Q: The target is a PIN domain protein, with this sequence: MKVTLDTNVLISGTFWSGDSFRILELIDKKKIKCALSEEIIKEYYKIANSDEIIEKKENKKLIISKIVSKVISDSDIVHPKRRINVVKDDPDDNKILECAYAAKVDYIITQDNHLLKLKEFEGIKIINPGDLLKKIIK

The starting minibinder is: SRAEREEYQRLQRQARVIPIEVEGLAELVEEAARRAGPGAEPIRAARREQLARGRETERIARGPEPLPVLRAAMQAFLRAADELIDQLQ

Predicted structure:
Amino acid sequence: MKVTLDTNVLISGTFWSGDSFRILELIDKKKIKCALSEEIIKEYYKIANSDEIIEKKENKKLIISKIVSKVISDSDIVHPKRRINVVKDDPDDNKILECAYAAKVDYIITQDNHLLKLKEFEGIKIINPGDLLKKIIK
Amino acid sequence: SRAEREEYQRLQRQARVIPIEVEGLAELVEEAARRAGPGAEPIRAARREQLARGRETERIARGPEPLPVLRAAMQAFLRAADELIDQLQ
């Protein structure tokens, strides 16, 4: 099983416990394959290093950087060649589609209702973190 | 073999994001070195090693080095990155 996580799922799993965190644990244990693109990685690092999350808690920054590094090193890196403009006025959602298409993933994992309403993109299923966990754990 | 060619290509793609990974630590390294003042050399040395292993891995990934050489270079970069993070603690 191969997935692409949207950036908010990556961030949620990195900073908080919950369904997204459990998915990152499964990726670390090599139970799920993850694919990321350069553009998703840039955004992941940018948000993980942002001041809005860190208010002078430097030891949390370091733990977060180690988690981010591990997620990237465990992931298959792809470089999309196709530009996708299915979701109007949301380049972040289109970047997720571009990565997922380039990597030939089984699932896009997202909390974004605009993506979830598509249900599927060119044979790639779009589901939330909780629904993915139900498929794996049960 | 086909599996070896696939791993080679995967490592080549991974090497292309090394500059992003290096940049992602830049602020933390600068802050840690500033706070350490006279004691910053272990941090600076680990940063130089991370940068050197990164550049070497990118160079090797452009070819024509064989898979074992590229794999070893990537592993050395990842170890250097982990060592740098440990020095920041």

A: All structures and changes in binding described here are computed predictions, not laboratory measurements.

Q: The first design changes I to H at position 85, in the binder's third helix, where isoleucine rests against the target's K66. What happens?

A: The change is computed to be favorable, so this design becomes the reference, the best so far and the basis for the next change. H85 still touches K66 and also meets the target's S65, forming a hydrogen bond. A polar ring probably suits this polar patch better than a plain hydrocarbon.

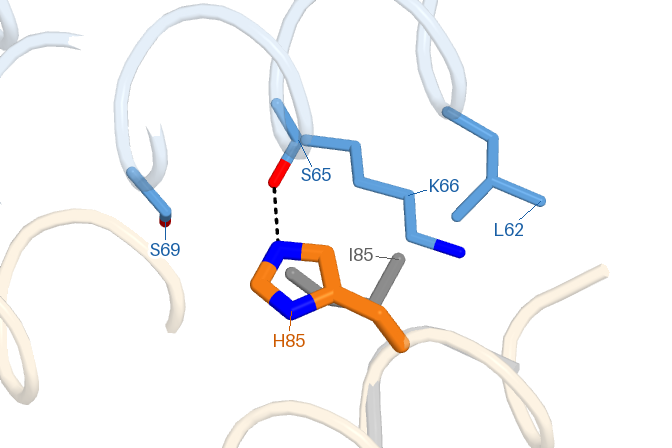
I to H at position 85, with the old side chain gray, the new one orange, and target residues L62, S65, K66 and S69 blue. The close-ups each come from a single predicted structure, whose polar contacts are dashed; the text counts only contacts that most of the models share.

Q: In the same helix, A81 has no steady contact with the target. What about A to T at position 81?

A: This is computed to be favorable and joins the reference. T81 only grazes the target's S69, so the contacts do little to explain the gain.

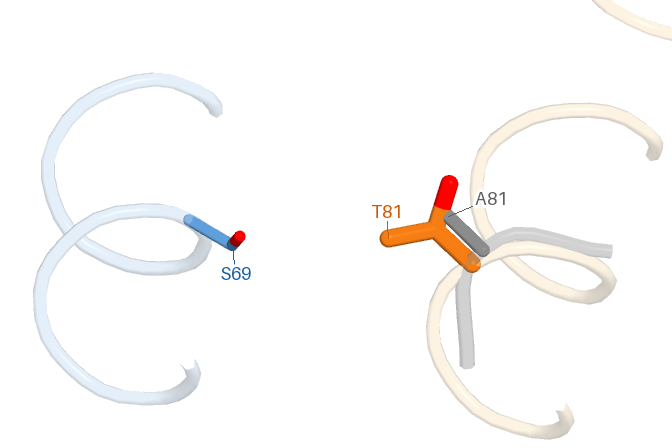
A to T at position 81, shown with the target's S69.

Q: I20, in the binder's first helix, lies against the target's E38, I41, K42 and Y45. How does I to Q at position 20 fare?

A: It is computed to be strongly unfavorable, and I20 stays. Glutamine keeps K42 and Y45 but loses E38 and I41, while several contacts elsewhere shift. The patch seems to prefer a hydrophobic partner, which can cover I41 and the carbon portions of the charged side chains.

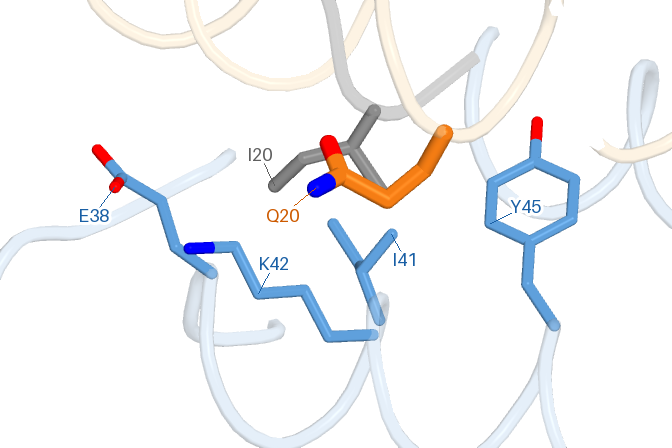
I to Q at position 20, among target residues E38, I41, K42 and Y45.

Q: Further along that helix, L28 leans on the target's K61. What does L to E at position 28 do?

A: The computed effect is strongly unfavorable, so leucine is kept. E28 hydrogen bonds to the target's S65 instead of pairing with K61, and the binder's E31 loses its salt bridge to that lysine. The new bond probably cannot repay the lost packing and the cost of partly burying a charge.

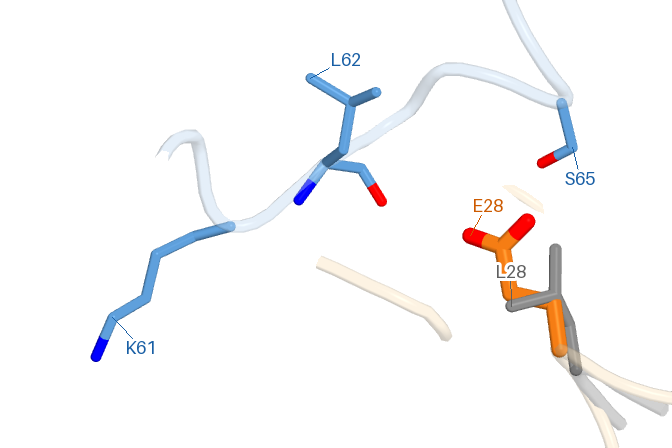
L to E at position 28, with the target's K61, L62 and S65.

Q: Back at the binder's I20, which covers the target's E38, I41, K42 and Y45, what about I to Y at position 20?

A: That too is computed to be highly unfavorable, and the reference stands. Tyrosine hydrogen bonds to E38 and touches K42 and Y45, but misses I41. The binder's E27 also ends up near the like-charged D51 of the target. Together with glutamine, this suggests that the site suits a compact, nonpolar side chain.

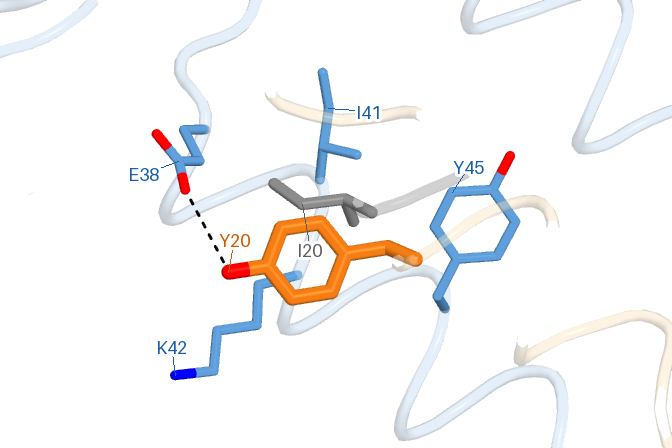
I to Y at position 20, beside target residues E38, I41, K42 and Y45.

Q: The backbone of G24, in the binder's first helix, hydrogen bonds to the target's N49. What follows from G to W at position 24?

A: The design is computed to be very unfavorable and is set aside. Tryptophan lies against the target's Y45 and N49, but the hydrogen bond disappears. The binder's I20, E21 and R35 also lose their respective contacts with the target's I41, I72 and E58. The large ring may be propping the helix away from the surface.

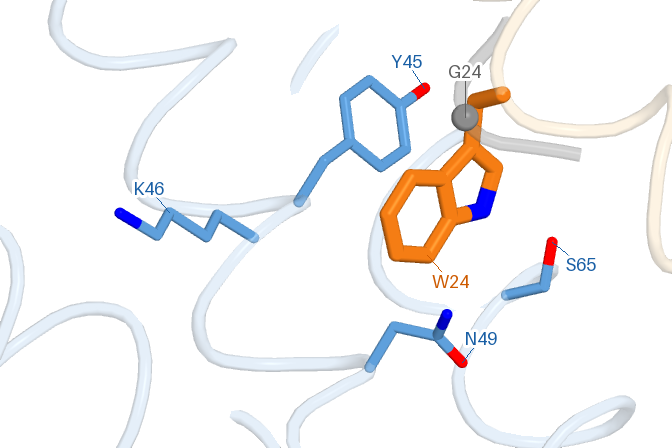
G to W at position 24, with the target's Y45, K46, N49 and S65.

Q: Its neighbor L25 only brushes the target's S65. How about L to Y at position 25?

A: This is computed to be strongly unfavorable, so L25 remains. The prediction cannot place the binder with confidence, leaving no contacts to interpret. Tyrosine might be too bulky here, but that is conjecture.

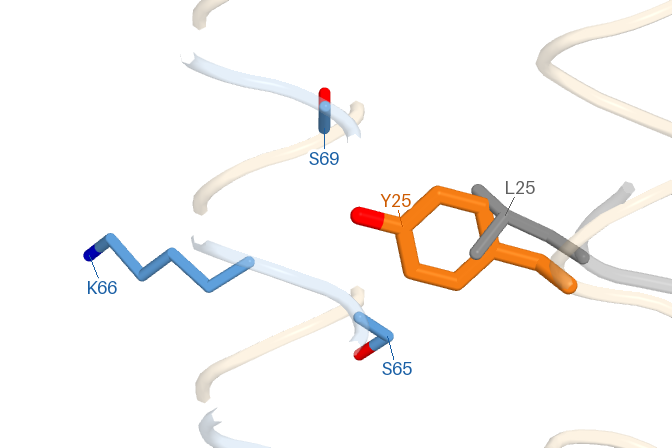
L to Y at position 25, shown with target residues S65, K66 and S69.

Q: R13, in the binder's first helix, meets a target loop. It forms a salt bridge with D76, hydrogen bonds to the backbone of I77, and touches I77 and H79, while its own backbone bonds to H79. What does I in its place do, that is, R to I at position 13?

A: The computed outcome is very unfavorable, and the reference keeps arginine. No reliable bound arrangement emerges. Isoleucine's side chain cannot form polar bonds, which may matter, but there are no contacts to confirm a cause.

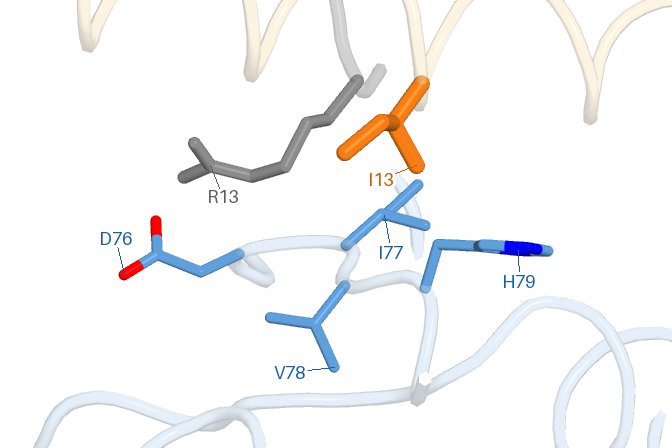
R to I at position 13, with the target's D76, I77, V78 and H79.

Q: E21, in the same helix, sits against the target's I72. What about E to R at position 21?

A: It is computed to be strongly favorable and gives a new reference. R21 keeps I72 and hydrogen bonds to the target's S69 and S73, including the backbone of S69. The binder's Q14 also gains bonds to the target backbone at I72, S73 and S75. Arginine's reach and hydrogen bond donors probably suit this oxygen-rich stretch, outweighing the loss of the binder's R13 backbone bond to H79 and its I20 contact with I41.

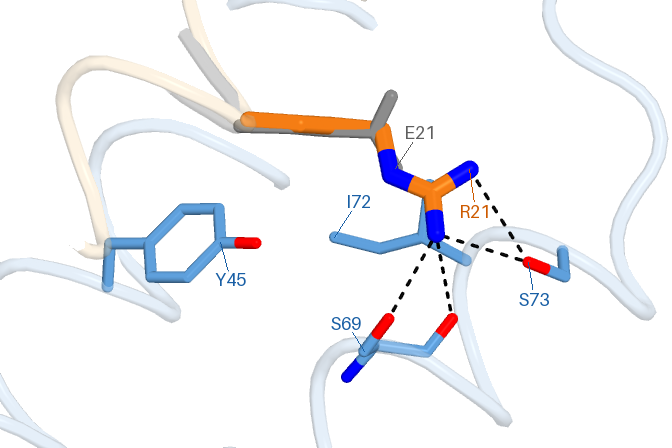
E to R at position 21, beside target residues Y45, S69, I72 and S73.

Q: In this reference, the binder's R13 still pairs with the target's D76, and both touches and bonds to I77. How does R to I at position 13 fare here?

A: Again it is computed to be strongly unfavorable and is not kept. I13 merely touches I77, and the binder's Q14 loses its bonds to the target backbone at I72 and S73. A branched, nonpolar residue seems a poor match for this loop.

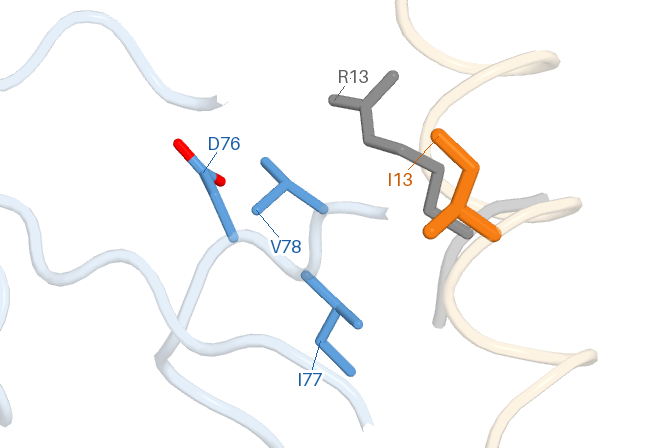
R to I at position 13, with the target's D76, I77 and V78.

Q: Starting from those same contacts with the target's D76 and I77, what about R to K at position 13?

A: The change is computed to be about neutral, so the reference stays. Lysine rests against the target's I77 and H79 without the salt bridge or the backbone bond, and the binder's Q14 loses its bond to the target's S73. Those bonds therefore look dispensable, and isoleucine's trouble more likely lies in its shape or lack of polarity.

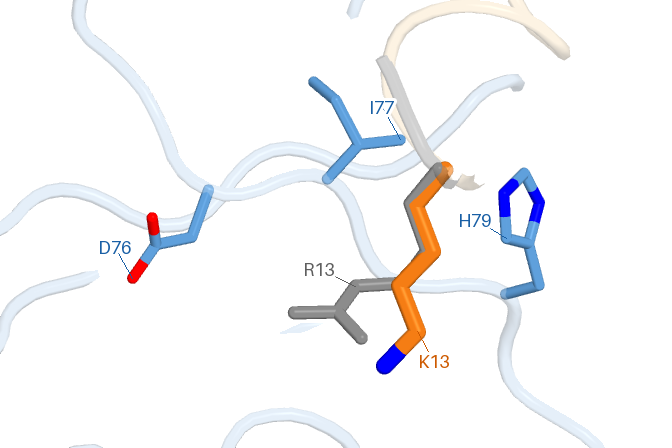
R to K at position 13, near target residues D76, I77 and H79.

Q: The next design combines Q to R at position 12 with R to E at position 21, both in the first helix. Q12 has no steady target contact, while R21 engages the target's S69, I72 and S73. What is the result?

A: The pair is computed to be highly unfavorable, and neither change is kept. R12 makes no steady contact either. E21 retains only I72, and the binder's Q14 loses its bonds to the target backbone. Position 21 is the likely cause, since this undoes an earlier large gain, though a contribution from R12 cannot be excluded.

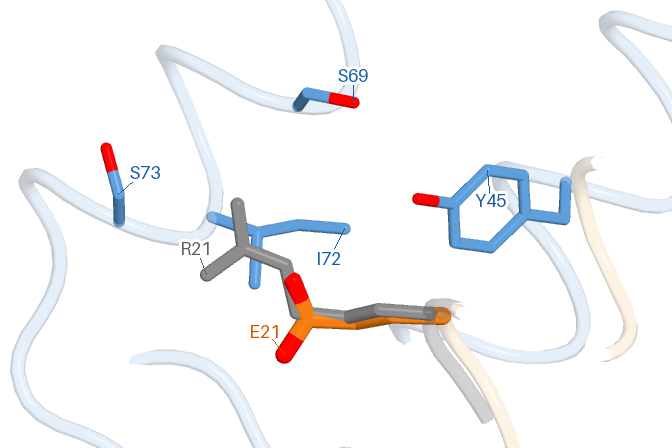
R to E at position 21, with the target's Y45, S69, I72 and S73.

Q: What about R to N at position 13 together with E to R at position 31? In the binder's first helix, R13 holds the target's D76 and I77, and E31 forms a salt bridge with the target's K61.

A: Together they are computed to be favorable, and both enter the reference. N13 gives up D76 but keeps the bond to the I77 backbone and touches I77 and H79. R31 forms a salt bridge with the target's E58 and lies against K61 despite their like charges. The binder's I20 regains the target's I41, while its Q14 loses the bond to S73. Either change could be responsible, as neither appears alone.

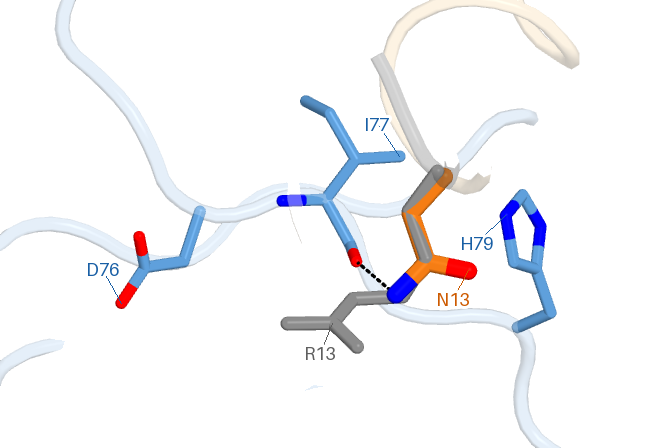
R to N at position 13, beside target residues D76, I77 and H79.

Q: R16, also in the binder's first helix, rests on the target's H79. What does R to N at position 16 do?

A: Its computed effect is strongly unfavorable, so R16 stays. Asparagine still touches H79 and even hydrogen bonds to it, and salt bridges appear elsewhere. However, the binder's N13, G24 and H85 lose their respective contacts with the target's H79, N49 and L62. The long arginine may help seat the whole binder.

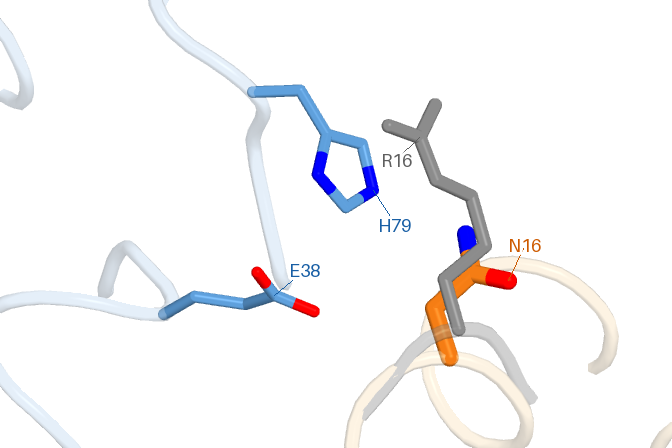
R to N at position 16, with the target's E38 and H79.

Q: The binder's R21 still bonds to the target's S69 and S73 and touches I72. What happens with R to E at position 21 on its own?

A: This is computed to be very unfavorable, and arginine is retained. Glutamate only skims the target's Y45, S69 and I72, with none of those hydrogen bonds. That supports the idea that this site favors a long side chain able to donate them.

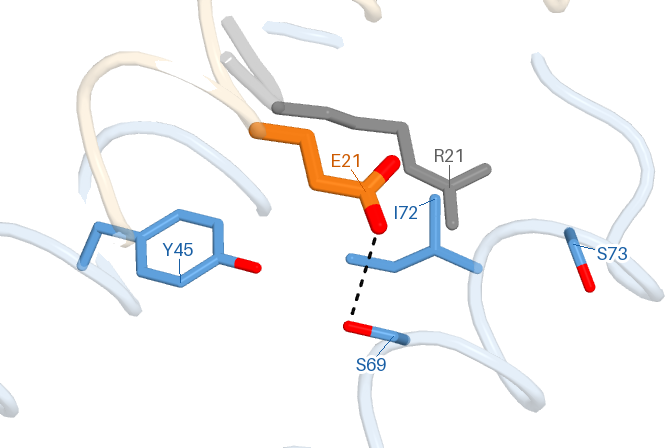
R to E at position 21, among target residues Y45, S69, I72 and S73.

Q: Another design pairs Q to Y at position 14 with R to A at position 16. In the first helix, Q14 bonds to the target backbone at I72 and S75 and touches I77, while R16 lies against H79. How does it do?

A: The combination is computed to be strongly unfavorable, leaving the reference unchanged. Y14 bonds to the target backbone at S73 and S75 and touches S73 and I77, while A16 scarcely reaches H79. Shortening position 16 is a plausible cause, given the asparagine result, but the two effects cannot be separated.

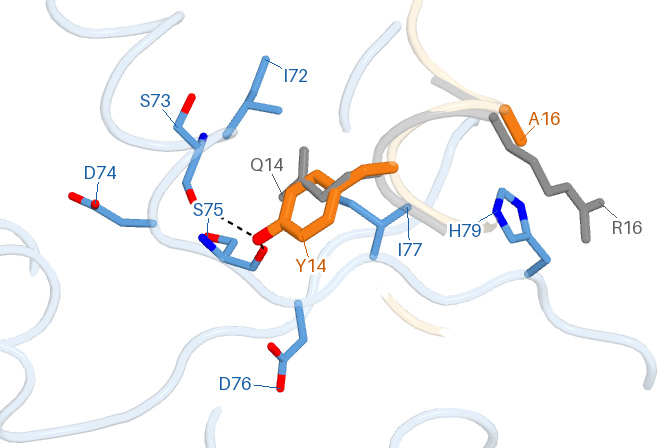
Q to Y at position 14 and R to A at position 16, with the target's I72, S73, S75, I77 and H79.

Q: V17, in the same helix, nestles against the target's I41 and I77. What about V to F at position 17?

A: Phenylalanine is computed to be highly unfavorable, and valine stays. The binder's placement becomes too uncertain to read contacts from. A reasonable guess is that the ring overfills a hydrophobic space suited to valine.

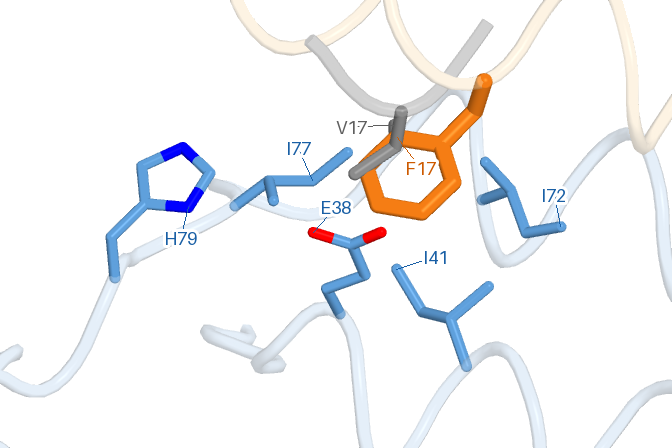
V to F at position 17, with target residues E38, I41, I72, I77 and H79.

Q: Earlier in that helix, R10 has just a glancing contact with the target's D76. What does R to T at position 10 do?

A: It is computed to make essentially no difference and is not carried forward. T10 has no steady target contact, consistent with a position at the edge of the interface.

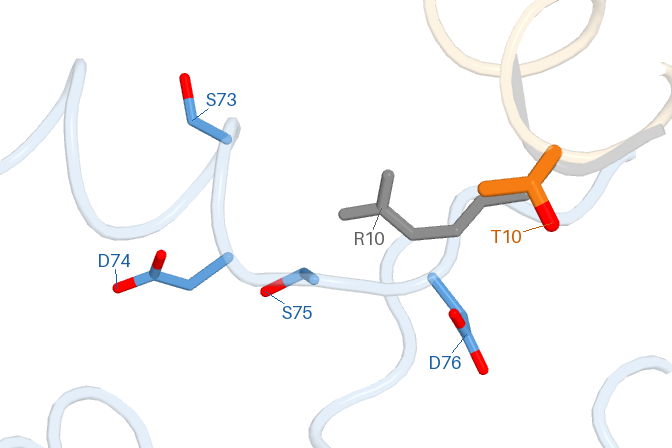
R to T at position 10, shown with the target's S73, D74, S75 and D76.

Q: What about R to T at position 21 with L to H at position 78? The binder's R21 engages the target's S69, I72 and S73, while its L78, in the third helix, lightly brushes S73.

A: This design is computed to be unfavorable, and the reference holds. T21 only grazes the target's Y45 and I72. H78 settles against S73, and the binder's Q14 regains its bond to that residue's backbone. Losing arginine's hydrogen bonds probably outweighs these additions, although neither change is isolated.

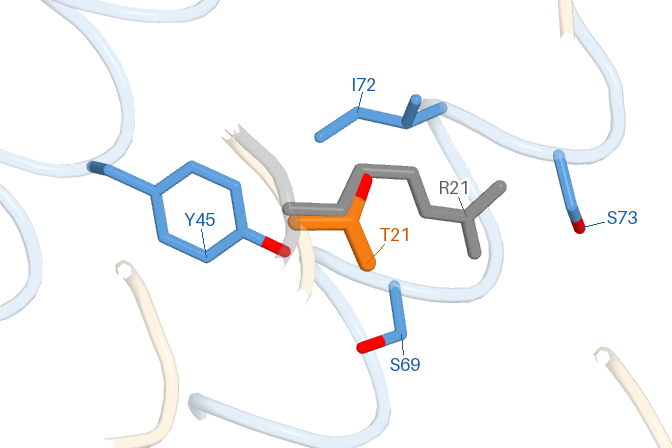
R to T at position 21, beside target residues Y45, S69, I72 and S73.

Q: Which design ranks best overall?

A: The one carrying R to N at position 13, E to R at position 21, E to R at position 31, A to T at position 81 and I to H at position 85. It is computed to be far more favorable than the start, and its interface is predicted with confidence. Its sequence is: SRAEREEYQRLQNQARVIPIRVEGLAELVERAARRAGPGAEPIRAARREQLARGRETERIARGPEPLPVLRAAMQAFLRATDELHDQLQ

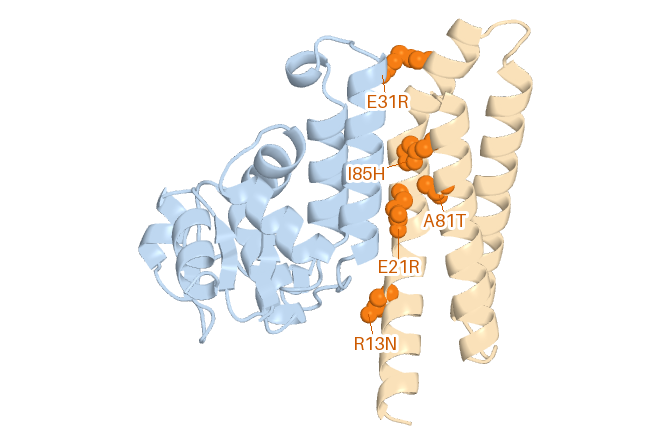
The whole final complex, with the target pale blue, the binder pale orange, and side chains that differ from the start as orange spheres.

Q: What does this target want from a binder?

A: The predictions favor a first helix with a compact, nonpolar center: V17 against the target's I41 and I77, I20 against its E38, I41, K42 and Y45, and a tiny G24 beside its N49, followed by leucines at 25 and 28.

Around that center they favor hydrogen bond donors. The clearest case is the binder's R21, reaching the target's S69 and S73. The binder's N13 and Q14 bond to the target backbone, and its long R16 rests on H79. Position 13 accepts arginine or lysine, and asparagine at least alongside R31.

At the other end, the binder's R31 and R35 pair with the target's E58. Its H85 bonds to the target's S65 and joins the binder's L88 and Q89 in covering the target's L62. Threonine is preferred to alanine at binder position 81, for unclear reasons.

The predictions argue against large aromatic rings at binder positions 17, 20, 24 and 25, glutamine at 20, glutamate at 21 or 28, isoleucine at 13, and a short side chain at 16. They tend to favor a new hydrogen bond when the residue making it keeps its packing and the rest of the binder stays largely in place.